# Antibody variants against the DUF306 domain-containing protein of Zavarzinia compransoris

Target sequence: MSHTLAMNQDYPVLPPAEDRHMQRKFVALAATMILTAACESLPAAGGPGLSGTTWQLETLGGQPVPADNIPTLAIAEDGRVSGFAGCNRYMGGTTIAGDKLSFTQMASTRMACLNVTIELDYLASLENVAAYRIEDGRLSLIDAVGHVLSTYRPGA

Starting Fv, numbered sequentially along each chain: VH: EVQLLESGGGLVQPGGSLRLSCAASGFTFSSYSMSWVRQAPGKGLEWVSAISSGGSYTYYADSVKGRFTISRDNSKNTLYLQMNSLRAEDTAVYYCVKDKDKSSIQSFSDFGSWGRGTTVTVSS VL: QSVLTQPPSVSEAPGQRVTIACSGSSSNIGENDVSWYQQLPGKAPTLLIYYSDKRPSGVSDRFSGSKSGTSASLAISGLQSEDEADYYCAAQDLSLLAAVFGGGTKVTVL

All structures and binding outcomes described here come from computation, not measurement.

## 1. Heavy Tyr57 to Asp, heavy Ser103 to Tyr

Heavy Tyr57, in CDR-H2, lies against target Thr104, Met106 and Glu127, while heavy Ser103, in CDR-H3, has no stable partner. Mutating them to Asp and Tyr is predicted to be tolerated, and the starting design remains the running best.

The pose shifts. Asp57 rests on target Gln105 and hydrogen-bonds to its backbone, and Tyr103 only grazes the target. Heavy Ser52 and Ser56 lose their hydrogen bonds to target Glu127, while heavy Ile105 reaches target Ser108. The gains may roughly offset the losses.

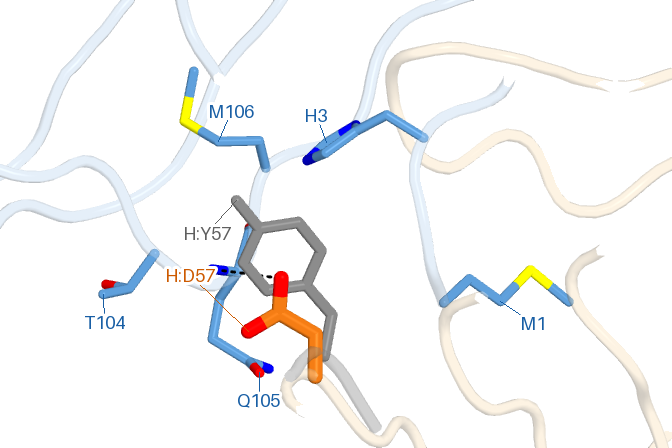
Heavy Tyr57 to Asp near target Thr104, Gln105 and Met106, with the old binder laid onto the new pose, the old side chain gray, the new one orange and target residues blue. In every panel, a dashed line is a polar contact in that particular model; the discussion ignores those that don't recur across predictions.

## 2. Heavy Gln106 to Ile, heavy Asp110 to Glu

In CDR-H3, heavy Gln106 touches target Ala107, and heavy Asp110 forms a salt bridge with target Arg110. With Ile and Glu in their places, the variant ranks level with the running best and is not kept.

Ile106 only brushes target Met106, Ala107 and Ser108. The longer Glu110 still lies against the arginine but loses the salt bridge, perhaps affordably because heavy Asp99 and Asp101 also pair with that charge.

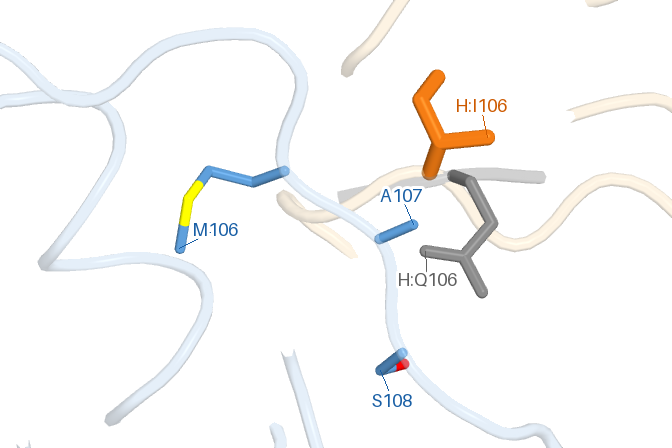
Heavy Gln106 to Ile beside target Met106, Ala107 and Ser108.

## 3. Heavy Gly54 to Ser, heavy Gln106 to Ile

The backbone of heavy Gly54, in CDR-H2, hydrogen-bonds to target Glu127. It becomes Ser, and heavy Gln106, next to target Ala107, again becomes Ile. The pair is predicted to be tolerated, leaving the running best unchanged.

Ser54 makes its own hydrogen bond to Glu127, but heavy Ser56 loses its backbone bond there, which looks like an even trade. Ile106 finds no lasting contact.

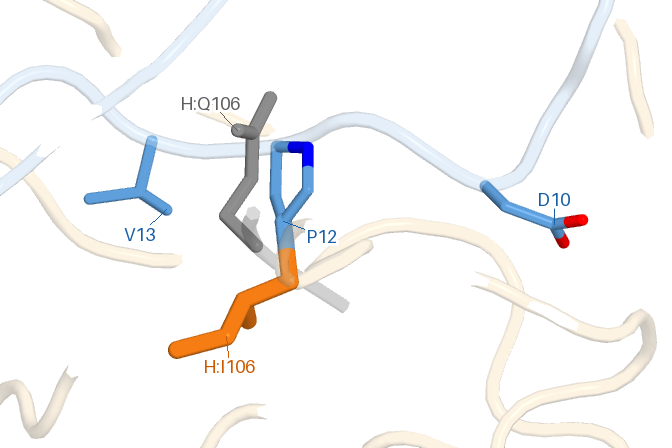
Heavy Gln106 to Ile, with target Asp10, Pro12 and Val13 drawn and the old binder laid onto the new pose.

## 4. Heavy Gly55 to Asp, heavy Ser56 to Thr

Heavy Gly55 and Ser56 both hydrogen-bond to target Glu127 through their backbones, and Ser56 adds its hydroxyl and some packing. Changing them to Asp and Thr leaves the ranking about the same, so neither mutation is carried forward.

These contacts all survive. The likely reason is that Thr retains the hydroxyl and position 55 works through its backbone, even with an acidic side chain.

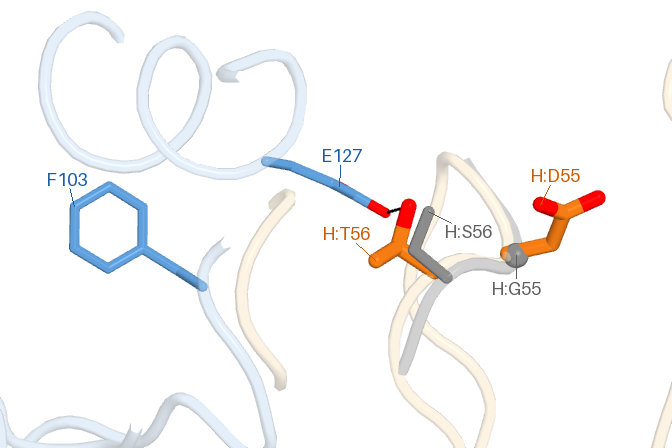
Heavy Gly55 to Asp and Ser56 to Thr near target Phe103 and Glu127, with the old binder laid onto the new pose.

## 5. Heavy Gly54 to Leu, heavy Lys100 to Leu

Heavy Gly54 offers target Glu127 only a backbone hydrogen bond, and heavy Lys100, in CDR-H3, has no consistent contact. Leu at both positions is predicted to be advantageous, and this variant becomes the running best.

Leu54 keeps the bond and adds packing against Glu127, while Leu100 stays off the target. Heavy Ser53 gains a hydrogen bond to Glu127 and light Asn32 settles against target Arg110, though heavy Ser104 lets go of target Ala124. Closer enclosure of the glutamate may help, as may removing a positive charge from the loop that holds Arg110. The two effects cannot be separated.

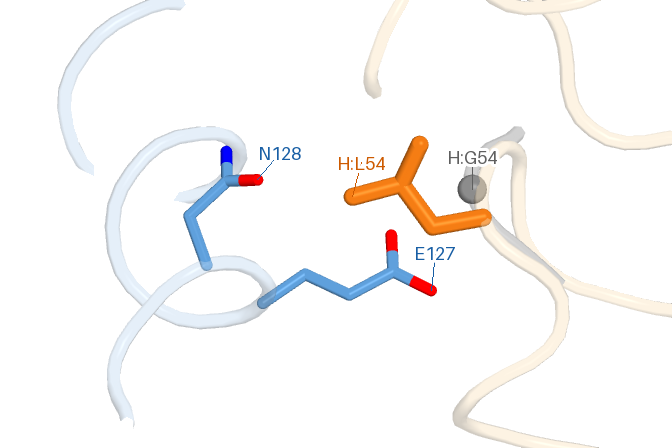
Heavy Gly54 to Leu beside target Glu127 and Asn128.

## 6. Light Asp33 to Phe, light Leu94 to Ile

Light Asp33, in CDR-L1, hydrogen-bonds to the backbone of target Arg110 and Ala112 and lies against Met111. Light Leu94, in CDR-L3, covers target Ser108 and Thr109. Substituting Phe and Ile is predicted to be severely damaging, and both are dropped.

The variant has no reliable pose from which to read contacts. A bulky ring that cannot hydrogen-bond plausibly fits poorly against the target backbone, but the branching of Ile could also contribute.

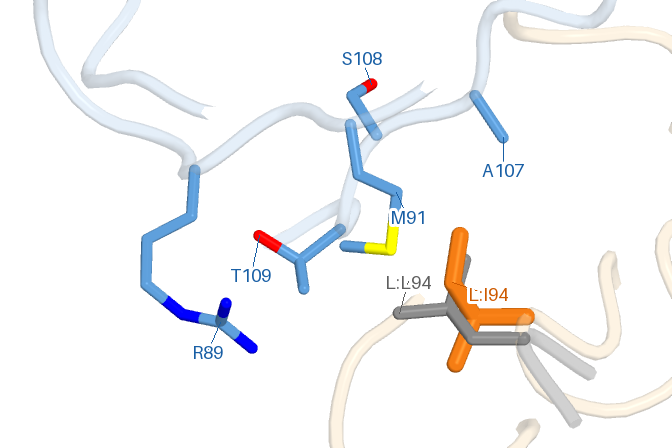
Light Leu94 to Ile, with target Arg89, Met91, Ala107, Ser108 and Thr109.

## 7. Heavy Leu54 to Gly, light Glu31 to Asp

Heavy Leu54, which lies against target Glu127, returns to Gly. Light Glu31, a CDR-L1 residue that pairs with target Arg89 and touches Thr109, shortens to Asp. The variant ranks worse and is set aside.

Gly54 retains only the backbone bond, and Asp31 loses the salt bridge, probably for lack of reach. Heavy Ser53 releases Glu127 and heavy Gln106 releases target Ala107 and Ser108, although heavy Ser104 regains target Ala124. Either mutation could be responsible.

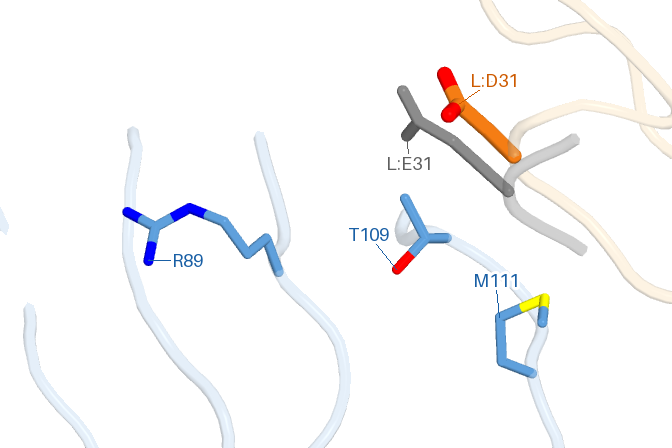
Light Glu31 to Asp near target Arg89, Thr109 and Met111.

## 8. Heavy Tyr59 to Lys, light Tyr51 to Phe

Heavy Tyr59, in CDR-H2, hydrogen-bonds to the backbone of target Met106. Light Tyr51, in CDR-L2, hydrogen-bonds to target Arg110 and lines Arg110, Met111 and Ala112. With Lys and Phe respectively, the design ranks far worse, so the running best stands.

The binder adopts a different pose, in which Lys59 has no steady partner and Phe51 touches target Ala112 and Leu114. Both tyrosine hydroxyls are gone, suggesting that at least one helps fix the binder's orientation.

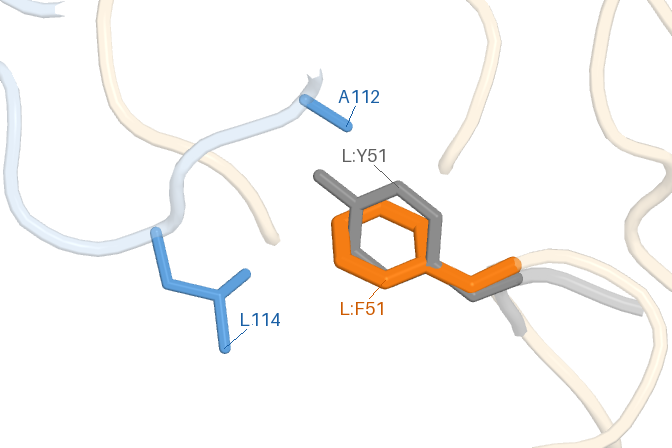
Light Tyr51 to Phe beside target Ala112 and Leu114, with the old binder laid onto the new pose.

## 9. Heavy Ile105 to Met, light Asn32 to Ala

Heavy Ile105, in CDR-H3, nestles against target Met106 and Leu123. Light Asn32 rests on target Arg110 and hydrogen-bonds to its backbone. Their replacement by Met and Ala is predicted to be damaging and is not adopted.

Met105 keeps both partners and extends to target Ala107 and Ser108, whereas Ala32 loses its hold. Nearby contacts rearrange, and heavy Ser53 no longer bonds to target Glu127. Losing the Asn amide is a plausible cause, though flexible Met may carry its own cost.

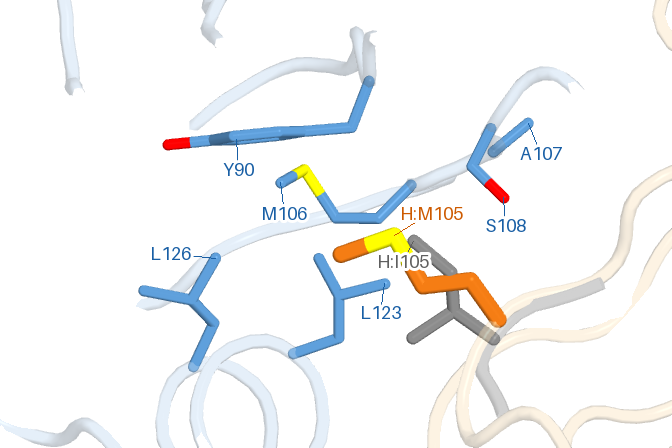
Heavy Ile105 to Met among target Tyr90, Met106, Ala107, Ser108, Leu123 and Leu126.

## 10. Heavy Ser56 to Asn, light Leu94 to Ser

Heavy Ser56, which grips target Glu127 by hydroxyl and backbone, becomes Asn. Light Leu94, over target Ser108 and Thr109, becomes Ser. This combination ranks worse than the running best and is discarded.

Asn56 stays on Glu127, but its side chain now bonds to that residue's backbone. Ser94 scarcely reaches Thr109. Light Glu31 also loses its salt bridge to target Arg89, and light Asn32 and heavy Gln106 lose packing. The smaller residue at light 94 may loosen this region, although Asn56 cannot be cleared.

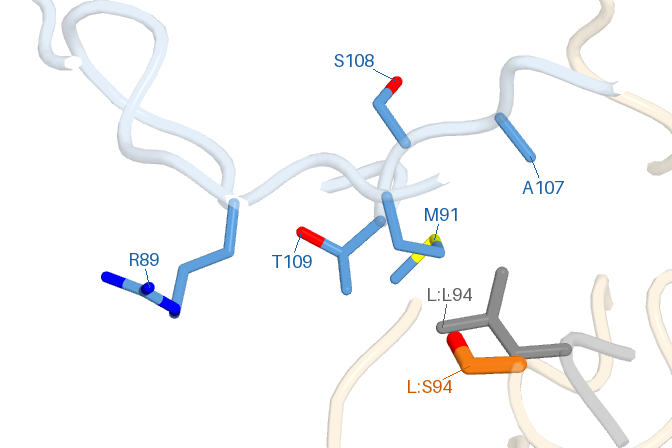
Light Leu94 to Ser, with target Arg89, Met91, Ala107, Ser108 and Thr109.

## 11. Heavy Gln106 to Ser, light Leu94 to Glu

In the running best, heavy Gln106 touches target Ala107 and Ser108 and hydrogen-bonds to the latter, while light Leu94 covers Ser108 and Thr109. Ser and Glu at these positions are predicted to be damaging, and neither is retained.

Ser106 keeps only Ala107 and Glu94 only Thr109, so both withdraw from Ser108. Every variant replacing light Leu94 has ranked worse, hinting that its shape and nonpolar surface matter, but each carried a second mutation.

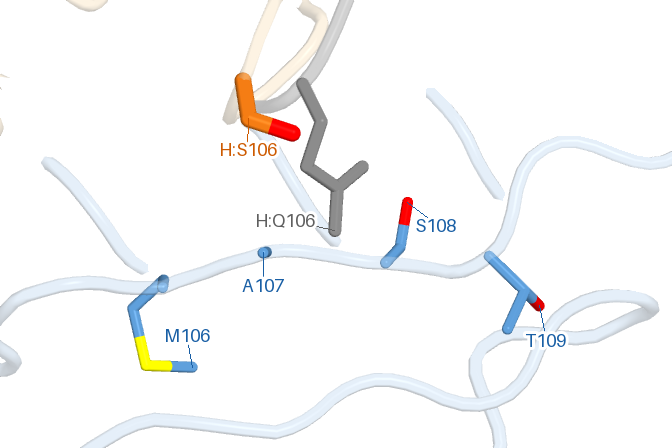
Heavy Gln106 to Ser beside target Met106, Ala107, Ser108 and Thr109.

## 12. Heavy Ser53 to Ala, heavy Tyr57 to Trp

Heavy Ser53 hydrogen-bonds to target Glu127, and heavy Tyr57 now lies across target Phe103, Thr104, Met106 and Glu127. The variant with Ala and Trp ranks better and takes over as the running best.

Ala53 bonds to Glu127 through its backbone. Trp57 keeps the tyrosine's partners, reaches target Leu126 and hydrogen-bonds to the backbone of Phe103. Heavy Gln106 leaves target Ser108, and heavy Asp110 loses packing on target Arg110. The larger ring, with its NH donor, probably suits this partly hydrophobic patch, though Ala53 may share the credit.

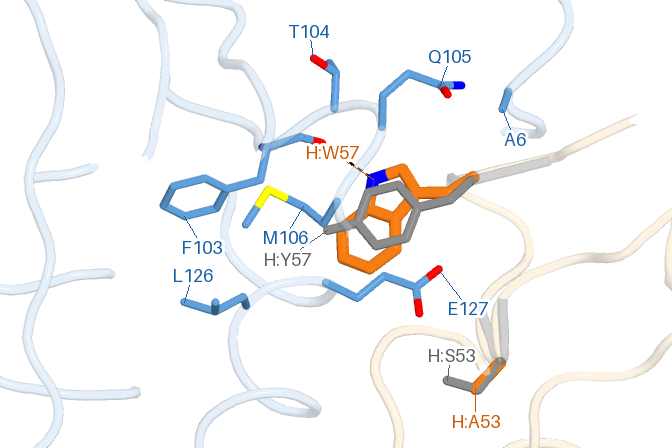
Heavy Tyr57 to Trp and Ser53 to Ala near target Phe103, Thr104, Met106, Leu126 and Glu127, with the old binder laid onto the new pose.

## 13. Heavy Gln106 to Ile, heavy Gly112 to Asp

Heavy Gln106, again touching just target Ala107, becomes Ile. Heavy Gly112, in CDR-H3 and without a regular target contact, becomes Asp. Together they are predicted to be advantageous, and both enter the running best.

Ile106 merely skims the target and Asp112 makes no steady contact, so their own contacts do not explain the gain. Elsewhere, heavy Ser104 bonds to the backbone of target Leu123, heavy Ile105 reaches target Ser108, and the heavy Ser107 backbone bonds to target Arg110. CDR-H3 may be better seated. Ile106 brought no gain in variants 2 and 3, so its value may depend on Asp112 or the other accumulated mutations.

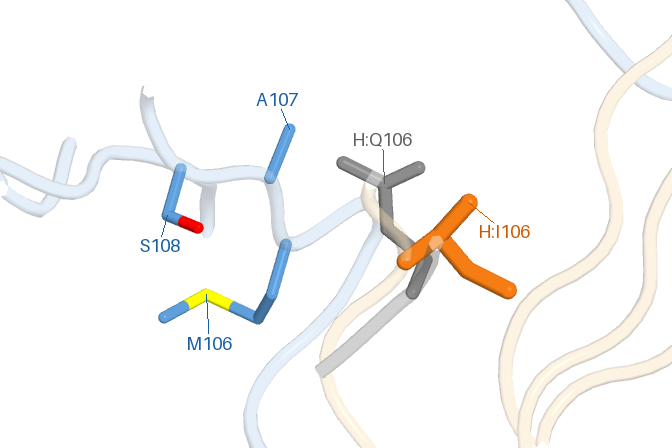
Heavy Gln106 to Ile next to target Met106, Ala107 and Ser108.

## 14. Heavy Tyr59 to Leu, light Leu97 to Ile

Heavy Tyr59 rests on target Gln105 and hydrogen-bonds to the Met106 backbone. Light Leu97, in CDR-L3, lightly brushes target Gln105 and Ala107. Changing them to Leu and Ile is predicted to be strongly damaging, and the running best is unchanged.

Leu59 loses both contacts, Ile97 meets target Tyr11, and heavy Ile105 slips off target Ser108. Together with variant 8, this suggests that heavy 59 needs the reach and hydroxyl of Tyr, although it was never mutated alone.

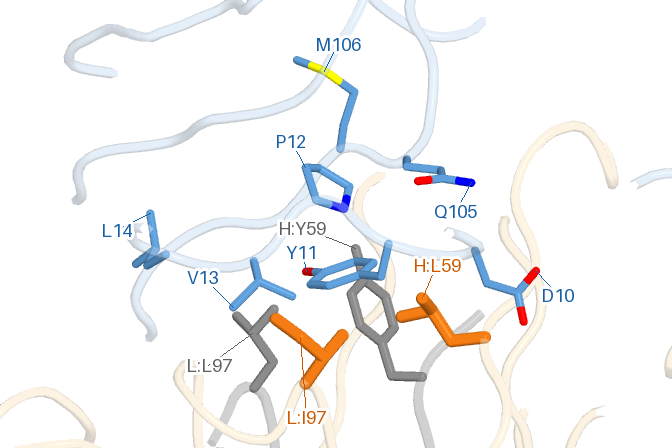
Heavy Tyr59 to Leu and light Leu97 to Ile, with target Tyr11, Gln105 and Met106 among the residues drawn and the old binder laid onto the new pose.

## The resulting design

Variant 13 is the overall best, ranking far better than the start with a confidently predicted interface. It carries heavy Ala53, Leu54, Trp57, Leu100, Ile106 and Asp112, and an unchanged light chain.

Final sequence: VH: EVQLLESGGGLVQPGGSLRLSCAASGFTFSSYSMSWVRQAPGKGLEWVSAISALGSWTYYADSVKGRFTISRDNSKNTLYLQMNSLRAEDTAVYYCVKDLDKSSIISFSDFDSWGRGTTVTVSS VL: QSVLTQPPSVSEAPGQRVTIACSGSSSNIGENDVSWYQQLPGKAPTLLIYYSDKRPSGVSDRFSGSKSGTSASLAISGLQSEDEADYYCAAQDLSLLAAVFGGGTKVTVL

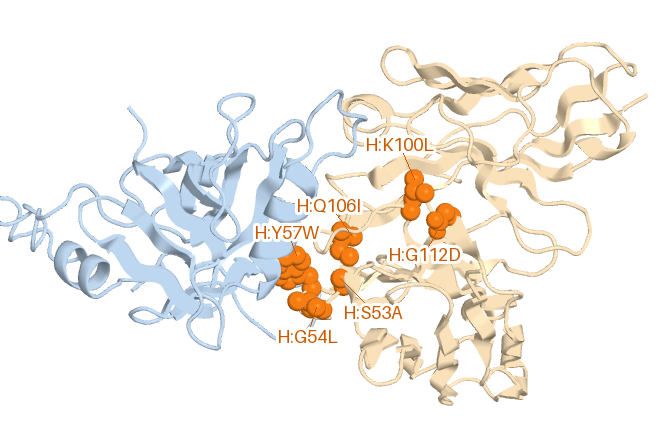
The final complex, with the target pale blue, the binder pale orange and side chains that differ from the start as orange spheres.

## What the target wants

The predictions favor surrounding target Glu127 with CDR-H2 hydrogen-bond donors: hydroxyls at heavy 52 and 56 and backbone groups at 54 to 56, with Leu54 packing alongside. The neighboring surface of target Phe103, Met106, Leu123 and Leu126 suits nonpolar bulk from heavy Trp57 and Ile105.

Target Arg110 is best met by acidic heavy Asp99, Asp101 and Asp110, with help from heavy Ser107, and target Arg89 by the long acid of light Glu31. The backbone from target Met106 to Ala112 calls for polar partners, supplied by heavy Tyr59 and light Gln92, Asn32 and Asp33. Light Leu94 and Tyr51 pack along the same loop.

Because mutations came in pairs, the cautions are inferences. The predictions argue most strongly against replacing heavy Tyr59, putting a bulky ring at light 33 or removing the hydroxyl of light Tyr51. They also discourage shortening light Glu31, stripping the amide from light Asn32 and replacing light Leu94. Heavy 55, 56 and 110 appear more forgiving, tolerating Asp, Thr and Glu respectively.